User: What is the target, and where does the binder sit?

Model: It is a DUF1919 domain-containing protein from Campylobacter coli, possibly a single domain of it. The site combines an exposed strand with neighbouring helices and loops.

User: These are the starting sequences.

Target: MISIFSNNCIAGFLYCDYKIKFLSPTINLQLTPVDFIKMCSHLDYYLSLEIKEIKVDDKVLSKFKDVGGGNNINFPVGMLGDLMIFFQHYKNINEAIEKWNYRKNRIVKKKYIIMNYINYEAYPCHKDFQEIIAMFKEVPYEKKFFYILLKI

Binder, a 72-residue minibinder: MRKLKRRLRKFLKKKGLKISFYDEDGNLTFSDEGEEGFLIQSMQTDSIEIQREVAKMVVEGFFGPKPFDENN

Here is the predicted structure of the unmutated complex.
Amino acid sequence: MISIFSNNCIAGFLYCDYKIKFLSPTINLQLTPVDFIKMCSHLDYYLSLEIKEIKVDDKVLSKFKDVGGGNNINFPVGMLGDLMIFFQHYKNINEAIEKWNYRKNRIVKKKYIIMNYINYEAYPCHKDFQEIIAMFKEVPYEKKFFYILLKI
Amino acid sequence: MRKLKRRLRKFLKKKGLKISFYDEDGNLTFSDEGEEGFLIQSMQTDSIEIQREVAKMVVEGFFGPKPFDENN
């Protein structure tokens, strides 16, 4: 059994495609590529924290656009320490917290793959892109995949 | 890793997708950089179906063809 972590919905899609119950908490949600790398670099620390709901303001909207999001957020947003999580396919924050906690207890220790995603066109500063790649290379996982969407 | 990269190139080319890219400053950033257990892959698509297929190919390339079989 393998725990798949992703900063978008791809982990959930893969579990569905294999007909396996979810073995990670990163299901039906989004994080920025940088927040995801930070989480994965200090996974035990971040998984020990509680999710706290935040109000959607201009800072939250700006960060949502960094993951290719639109001008409106009609789903719960939470903080996991200093990480912002967009619970895009959840009814409310209580459902998101319940499923996050349930699924994190199903993580298969030391059999991980992390899948980081960036929409290159949505990312605001291309100078930071090389730093993000360098940060990803430093994440201490045996199996890691970074995919980069380019302009069509 | 060589086999995985070859399979991904064939798949993406069959879909008519570019597999290398240059940033706005003209720098070659990535196409399919990687080593054992590590891959960076660019692709020119907004199709979630293609993204799912690529991700599945990566999982099976890293863990074998039946990654969730109890005997693997």
């Amino acid at each position: 059994m393998i725990s798949i972590f992703s900063n978008n919905c791809i982990a959930g899609f893969l579990y569905c495609d294999y007909k396996i119950k979810f073995l990670s908490p990163t299901i039906n949600l989004q994080l920025t590529p940088v927040d995801f790398i930070k989480m994965c670099s200090h996974l035990d620390y971040y998984l020990s924290l509680e999710i706290k709901e935040i109000k959607v303001d201009d800072k939250v909207l700006s960060k949502f656009k960094d993951v290719g999001g639109g001008n409106n957020i009609n789903f719960p947003v939470g903080m996991l320490g200093d990480l912002m999580i967009f619970f895009q396919h959840y009814k409310n924050i209580n459902e998101a917290i319940e499923k996050w906690n349930y699924r994190k207890n199903r993580i298969v220790k030391k059999k991980y793959i992390i899948m980081n995603y960036i929409n290159y066109e949505a990312y605001p500063c291309h100078k930071d892109f090389q730093e993000i790649i360098a940060m990803f290379k430093e994440v201490p996982y045996e199996k890691k995949f970074f995919y980069i969407l380019l302009k069509i | 890793m060589r086999k995985l990269k070859r399979r991904l190139r064939k798949f993406l080319k069959k879909k008519g997708l570019k597999i290398s890219f240059y940033d706005e400053d003209g720098n070659l950033t990535f196409s399919d950089e990687g080593e054992e257990g590590f891959l960076i892959q660019s692709m020119q698509t907004d199709s979630i179906e293609i993204q799912r297929e690529v991700a599945k190919m990566v999982v099976e390339g890293f863990f074998g063809p039946k990654p969730f079989d109890e005997n693997n």

How do they meet?

Model: The binder's second strand pairs with target residues Lys144 to Leu150, while its second helix and tail lie against a patch including target Phe13, Leu14 and Tyr18. All structures and binding effects here are model predictions, and experiments might disagree. Each step makes substitutions in the binder and is compared with the reference, the best design so far.

User: What comes of histidine in place of Phe30 and glutamate in place of Gln41?

Model: This is expected to hurt. Position 30 has no lasting target contact either way. Glu41 keeps the strand pairing and adds target Tyr147 to its contact with Phe145. A charge may be unwelcome beside those rings, though the contacts show no loss.

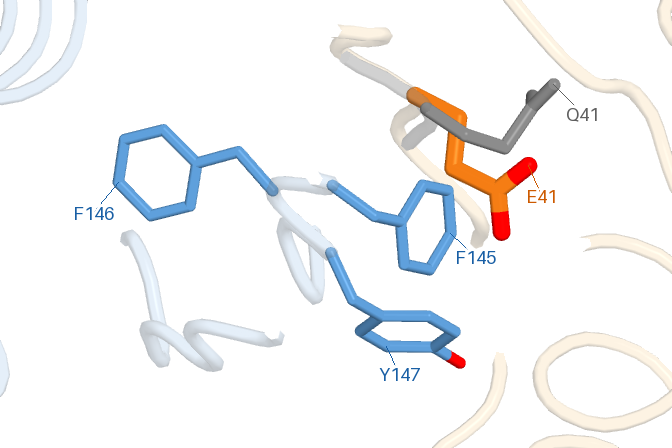
Glutamate in place of Gln41 near target Phe145 and Tyr147, with old side chains gray, new ones orange and target residues blue. Here and below, any dashes link polar atoms that lie close in one sampled model; a bond that most other predictions lack is treated as absent in the text.

User: And arginine in place of Glu24, serine in place of Thr45 and histidine in place of Gln51?

Model: They are expected to hurt badly. Gln51 lay against target Tyr147, while the two loop residues made little contact. The variant has no reliable placement, so the cause is unclear.

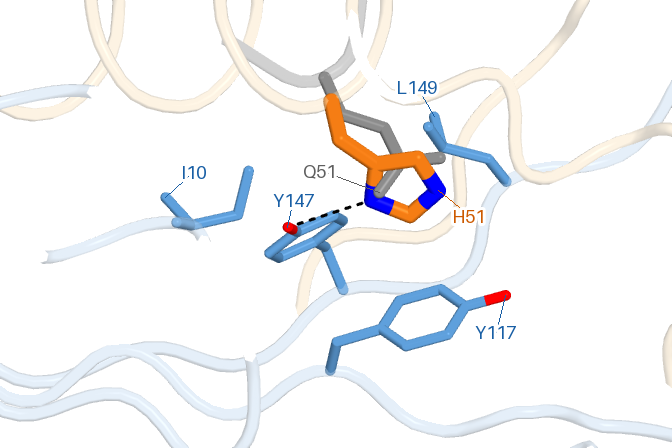
Histidine in place of Gln51, with target Tyr117, Tyr147 and Leu149.

User: What about alanine in place of Leu39 and tyrosine in place of Pro67?

Model: This step is expected to hurt greatly, and the binding arrangement becomes uncertain. Leu39 covered target Phe145, and the tail's Pro67 met target Tyr18. Lost nonpolar surface or a looser tail could be responsible.

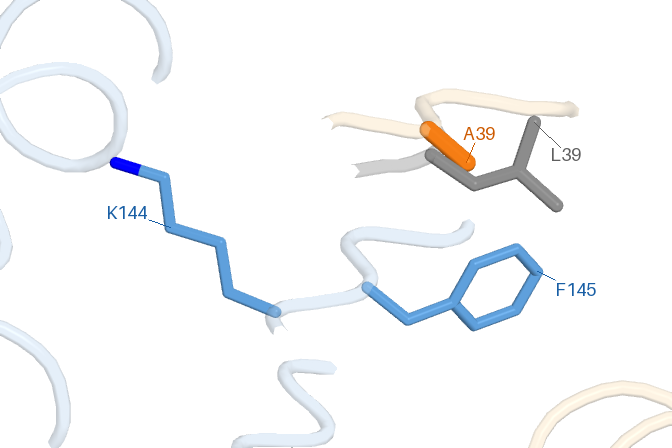
Alanine in place of Leu39, beside target Lys144 and Phe145.

User: Proline in place of Asp23, with glutamine in place of Phe38?

Model: The pair is expected to hurt. Loop position 23 makes no steady contact. On the strand, Phe38 touched target Phe136, Lys137 and Lys144, but glutamine keeps only Lys144, suggesting that a nonpolar side chain fits better.

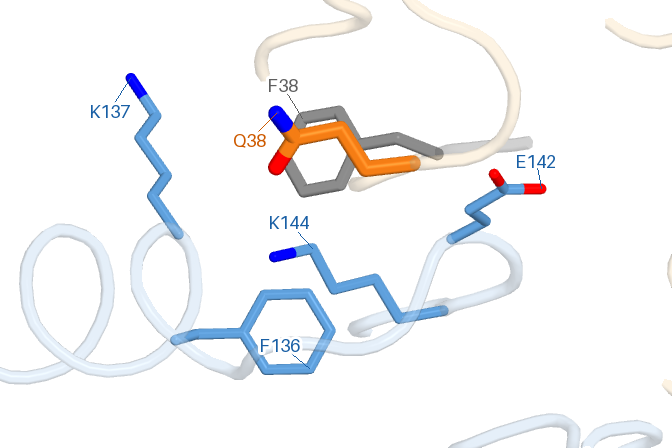
Glutamine in place of Phe38, with target Phe136, Lys137 and Lys144.

User: How about methionine in place of Leu39, leucine in place of Val59 and tryptophan in place of Phe62?

Model: These are expected to help, and the variant becomes the reference. Met39 preserves the old contacts. On the helix, Leu59 settles against target Leu14, Ile113 and Met115, which valine only grazed, and Trp62 extends to target Lys144 and Phe145. Fuller nonpolar packing may explain it, though no substitution is isolated.

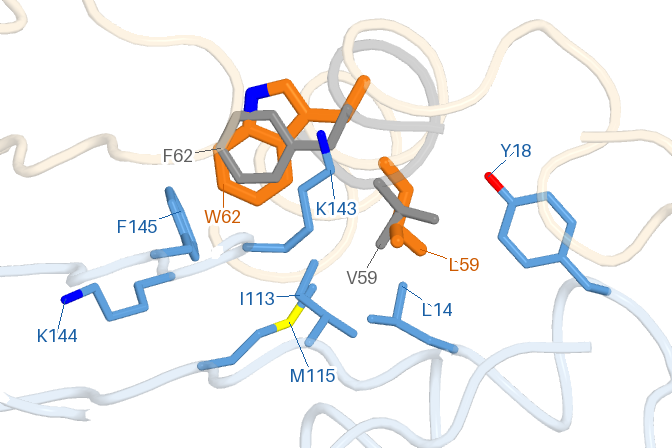
Tryptophan in place of Phe62 and leucine in place of Val59, near target Leu14, Ile113 and Phe145.

User: Alanine in place of Gly37 and isoleucine in place of Pro67?

Model: They are expected to hurt severely. Position 37 loses its backbone hydrogen bond to target Lys144, and position 67 leaves target Tyr18. Glycine's flexibility and proline's rigidity may each help position these loops.

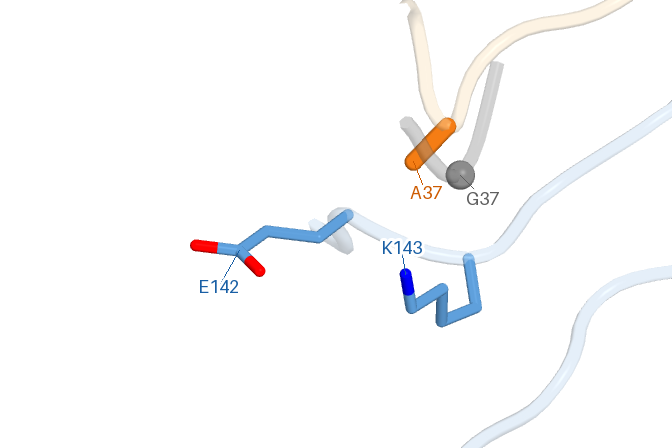
Alanine in place of Gly37, beside target Glu142 and Lys143.

User: What does serine in place of Ile40 do, alongside glutamine in place of Arg52?

Model: The combination is expected to hurt a great deal. Small, polar serine gives up packing against target Ile133, Phe136 and Phe146, and neutral glutamine loses the salt bridge to target Asp17. The binder shifts, perhaps for want of both anchors.

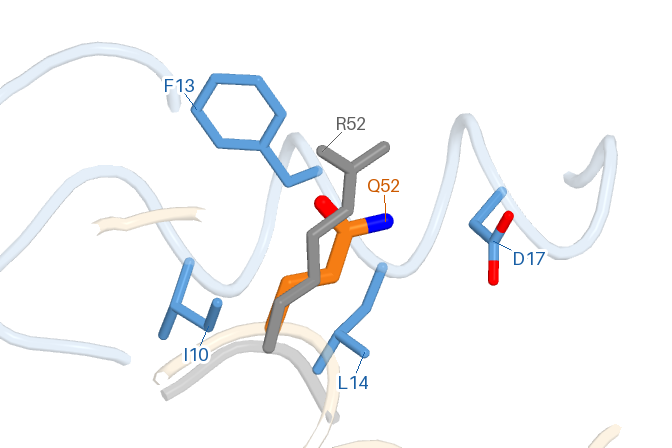
Glutamine in place of Arg52, with target Phe13 and Asp17.

User: Asparagine in place of Asp46 and leucine in place of Ala55?

Model: This is expected to hurt substantially. Asn46 gains target Leu149 and Leu55 adds target Ile10 and Phe145, but binder Trp62 loses Phe145 and binder Ile40 loses target Phe136. Leucine may crowd the helix against the target.

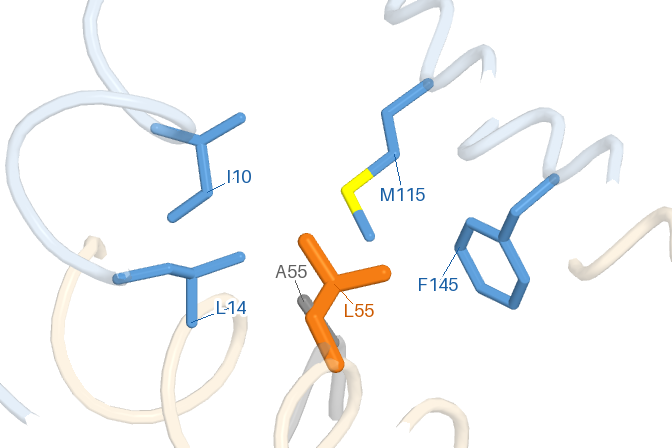
Leucine in place of Ala55, among target Ile10, Leu14, Met115 and Phe145.

User: And valine in place of Met39 with glutamine in place of Met43?

Model: These are expected to hurt. Both positions lose their backbone bonds, and binder Ile40 pairs with target Phe146 and Ile148 instead. The strand appears to slip out of register, taking these side chains off target Phe145 and Tyr147.

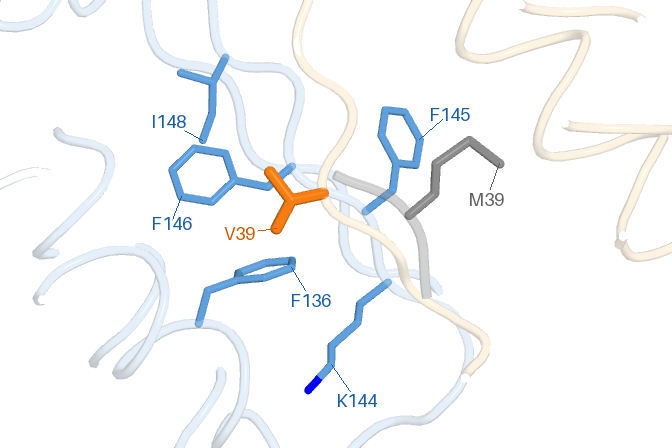
Valine in place of Met39, near target Phe145, Phe146 and Ile148.

User: What follows from tyrosine in place of Phe38 and glutamate in place of Leu59?

Model: The step is expected to hurt sharply, with no dependable complex predicted. Position 59 faced target Leu14, Ile113 and Met115, where burying a charge would probably be costly. A hydroxyl near target Phe136 could also contribute.

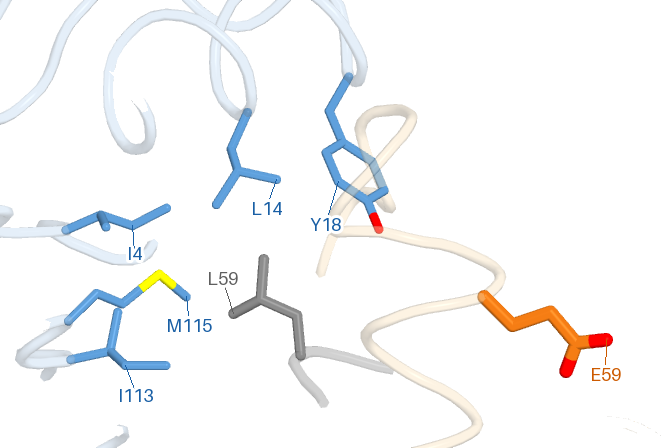
Glutamate in place of Leu59, overlaid on the reference pose, with target Leu14, Ile113 and Met115.

User: Arginine in place of Lys3 and lysine in place of Arg52?

Model: This is expected to help, giving a new reference. Position 3 stays clear of the target. Lys52 retains target Phe13 and the Asp17 salt bridge, trading contact with Ile10 for packing against Asp17. These modest differences do not clearly explain the gain.

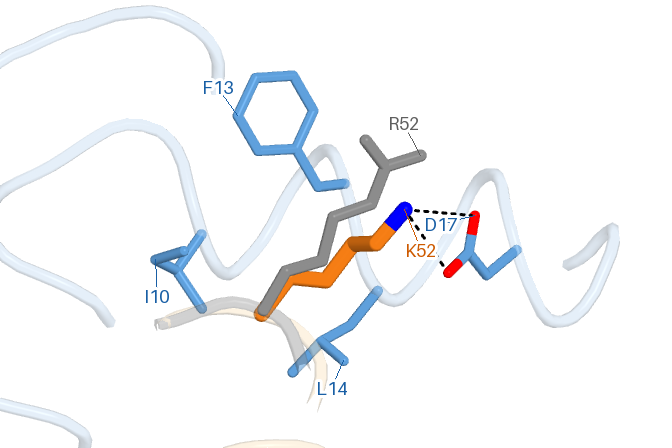
Lysine in place of Arg52, beside target Phe13 and Asp17.

User: Histidine in place of Gly26, plus arginine in place of Gln44?

Model: They are expected to hurt considerably. His26 only brushes the target. Gln44 hydrogen-bonded to the backbone of target Lys151 and lay against Leu150 and Ile152, and arginine loses that hold, possibly repelled by the lysine.

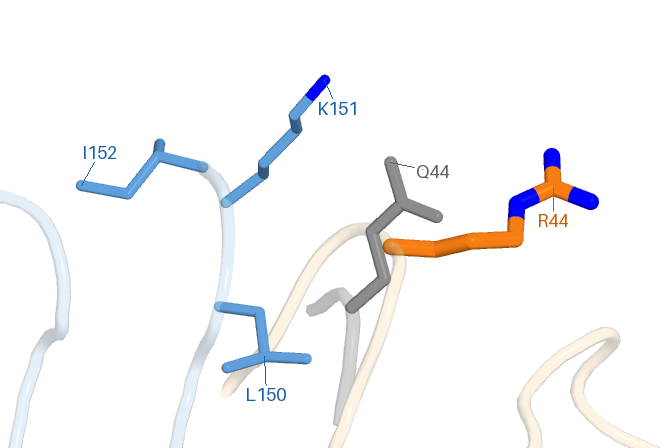
Arginine in place of Gln44, near target Leu150, Lys151 and Ile152.

User: What about tyrosine in place of Gln44 and isoleucine in place of Leu59?

Model: This pair is expected to hurt heavily. Tyr44 keeps target Leu150 but loses the Lys151 bond, Ile59 exchanges target Tyr18 and Tyr112 for Ile113, and the binder moves. Glutamine's amide may matter at the strand's end.

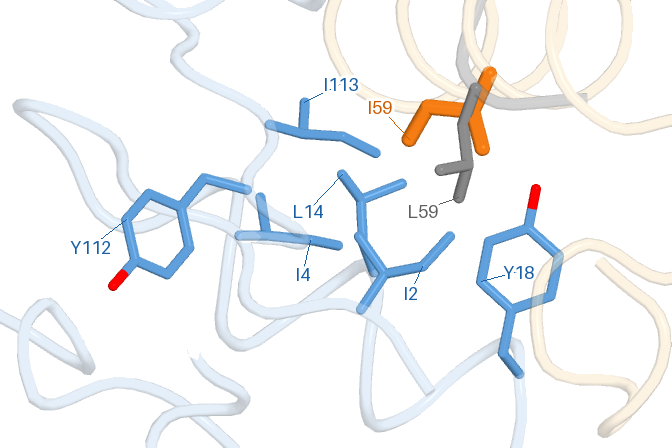
Isoleucine in place of Leu59, with target Tyr18, Tyr112 and Ile113.

User: Phenylalanine in place of Gly26 and tryptophan in place of Phe63?

Model: These are expected to hurt badly. Phe26 reaches target Tyr120, His126 and Leu150, and Trp63 trades target Tyr112 for Lys111 and Ile113. However, binder Glu24 loses its salt bridge to target Lys137, so the added bulk may displace that loop.

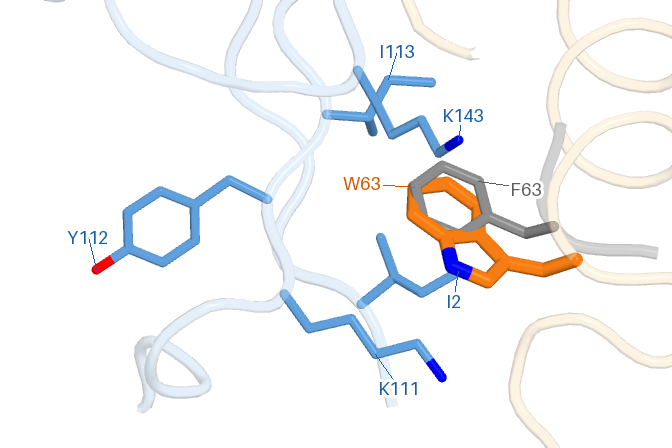
Tryptophan in place of Phe63, near target Ile2, Ile113 and Lys143.

User: Leucine in place of Met39 and alanine in place of Gln41?

Model: The step is expected to help, and it becomes the reference. The restored Leu39 makes methionine's contacts. Ala41 gives up touching target Phe145 but retains backbone bonds to Phe146 and Ile148. Removing a polar group from this nonpolar surface may be useful.

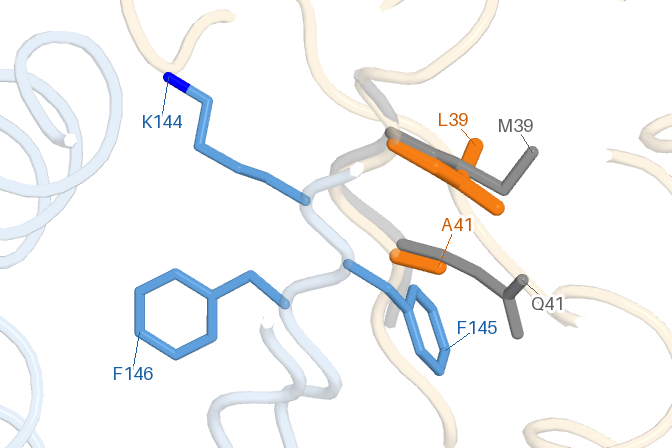
Alanine in place of Gln41 and leucine in place of Met39, along target Lys144, Phe145 and Phe146.

User: Aspartate in place of Gly37, leucine in place of Ile40 and leucine in place of Phe68?

Model: Together they are expected to hurt. Asp37 forms a salt bridge with target Lys143 but approaches the like-charged Glu142. Leu40 loses target Phe136, and Leu68 swaps target Met1 for Ile4. Repulsion or poorer fit may outweigh the new bridge.

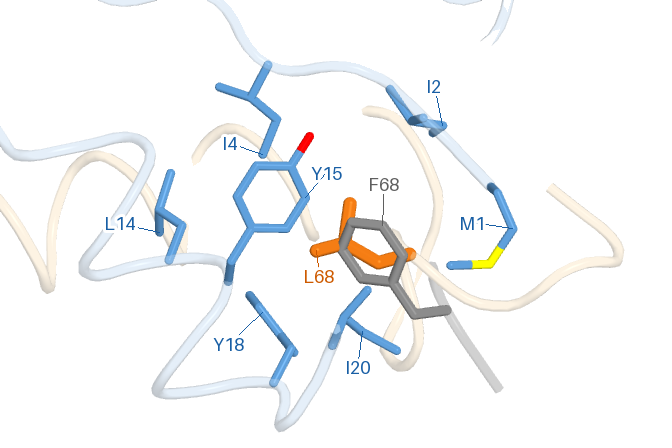
Leucine in place of Phe68, among target Met1, Ile2, Tyr15, Tyr18 and Ile20.

User: Phenylalanine in place of Asp25, leucine in place of Phe38 and tyrosine in place of Ala41?

Model: They are expected to make little difference, so the reference stays. Position 25 remains peripheral, Leu38 keeps target Phe136 while losing Lys137, and Tyr41 lies against target Phe145 through Tyr147. Position 41 evidently has room for a ring.

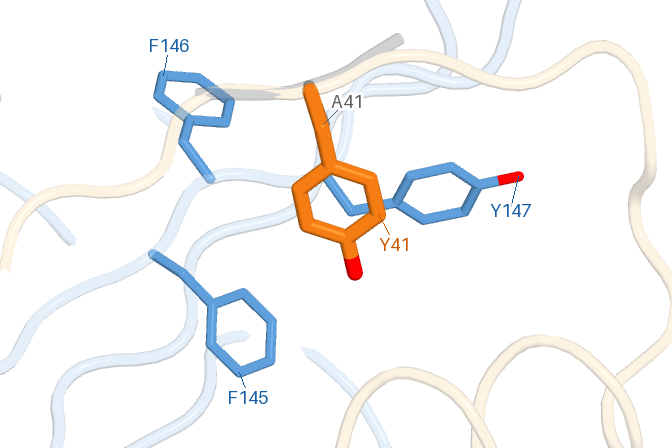
Tyrosine in place of Ala41, beside target Phe145, Phe146 and Tyr147.

User: Valine in place of Leu59, phenylalanine in place of Trp62 and asparagine in place of Lys66?

Model: This is expected to leave binding about the same, and the reference is kept. Val59 only skims the target, Phe62 loses target Phe145, and position 66 makes no steady contact. The larger side chains therefore seem dispensable in this setting.

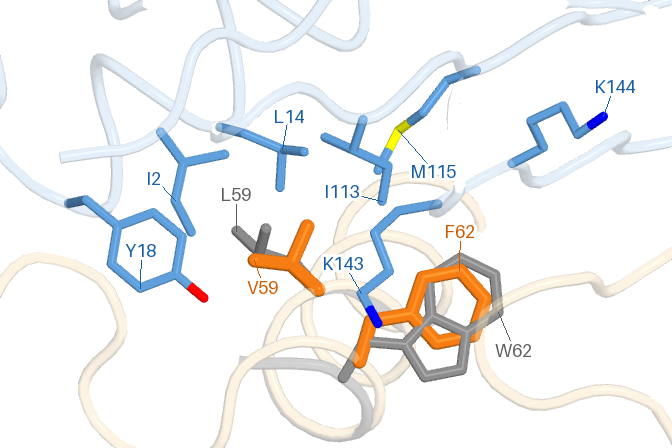
Phenylalanine in place of Trp62 and valine in place of Leu59, near target Tyr18, Ile113 and Lys143.

User: Which design comes out best?

Model: The one carrying Arg3, Ala41, Lys52, Leu59 and Trp62. It is predicted to bind far better than the start, with a confidently modelled interface.

Its sequence: MRRLKRRLRKFLKKKGLKISFYDEDGNLTFSDEGEEGFLIASMQTDSIEIQKEVAKMVLEGWFGPKPFDENN

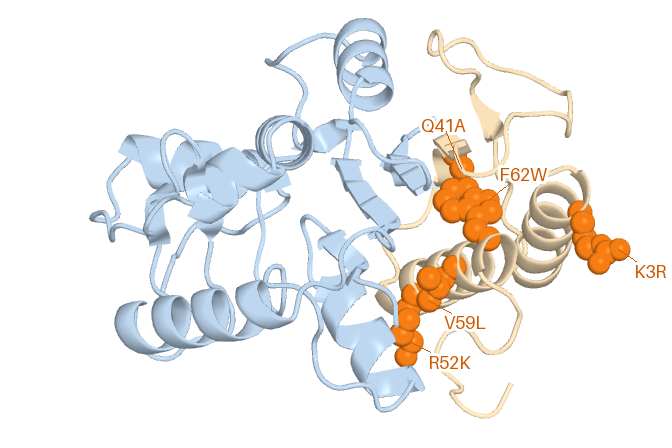
The final complex, with the target pale blue, the binder pale orange and side chains differing from the start as orange spheres.

User: What does this target want from a binder?

Model: The predictions favor a strand held in register along target Lys144 to Leu150, entered through Gly37. It carries phenylalanine or leucine at 38, leucine or methionine at 39, isoleucine at 40, an uncharged residue at 41, methionine at 43 and glutamine at 44. On the helix, they favor a positive charge at 52 facing target Asp17, a small residue at 55, leucine or valine at 59 and aromatics at 62 and 63. Pro67 and Phe68 cover target Tyr18.

Since the substitutions came in groups, these preferences are inferences. The predictions argue against polar replacements at 38 and 40, negative charge at 41 or 59, bulk at 26 or 55, and new contacts that come at the expense of strand pairing.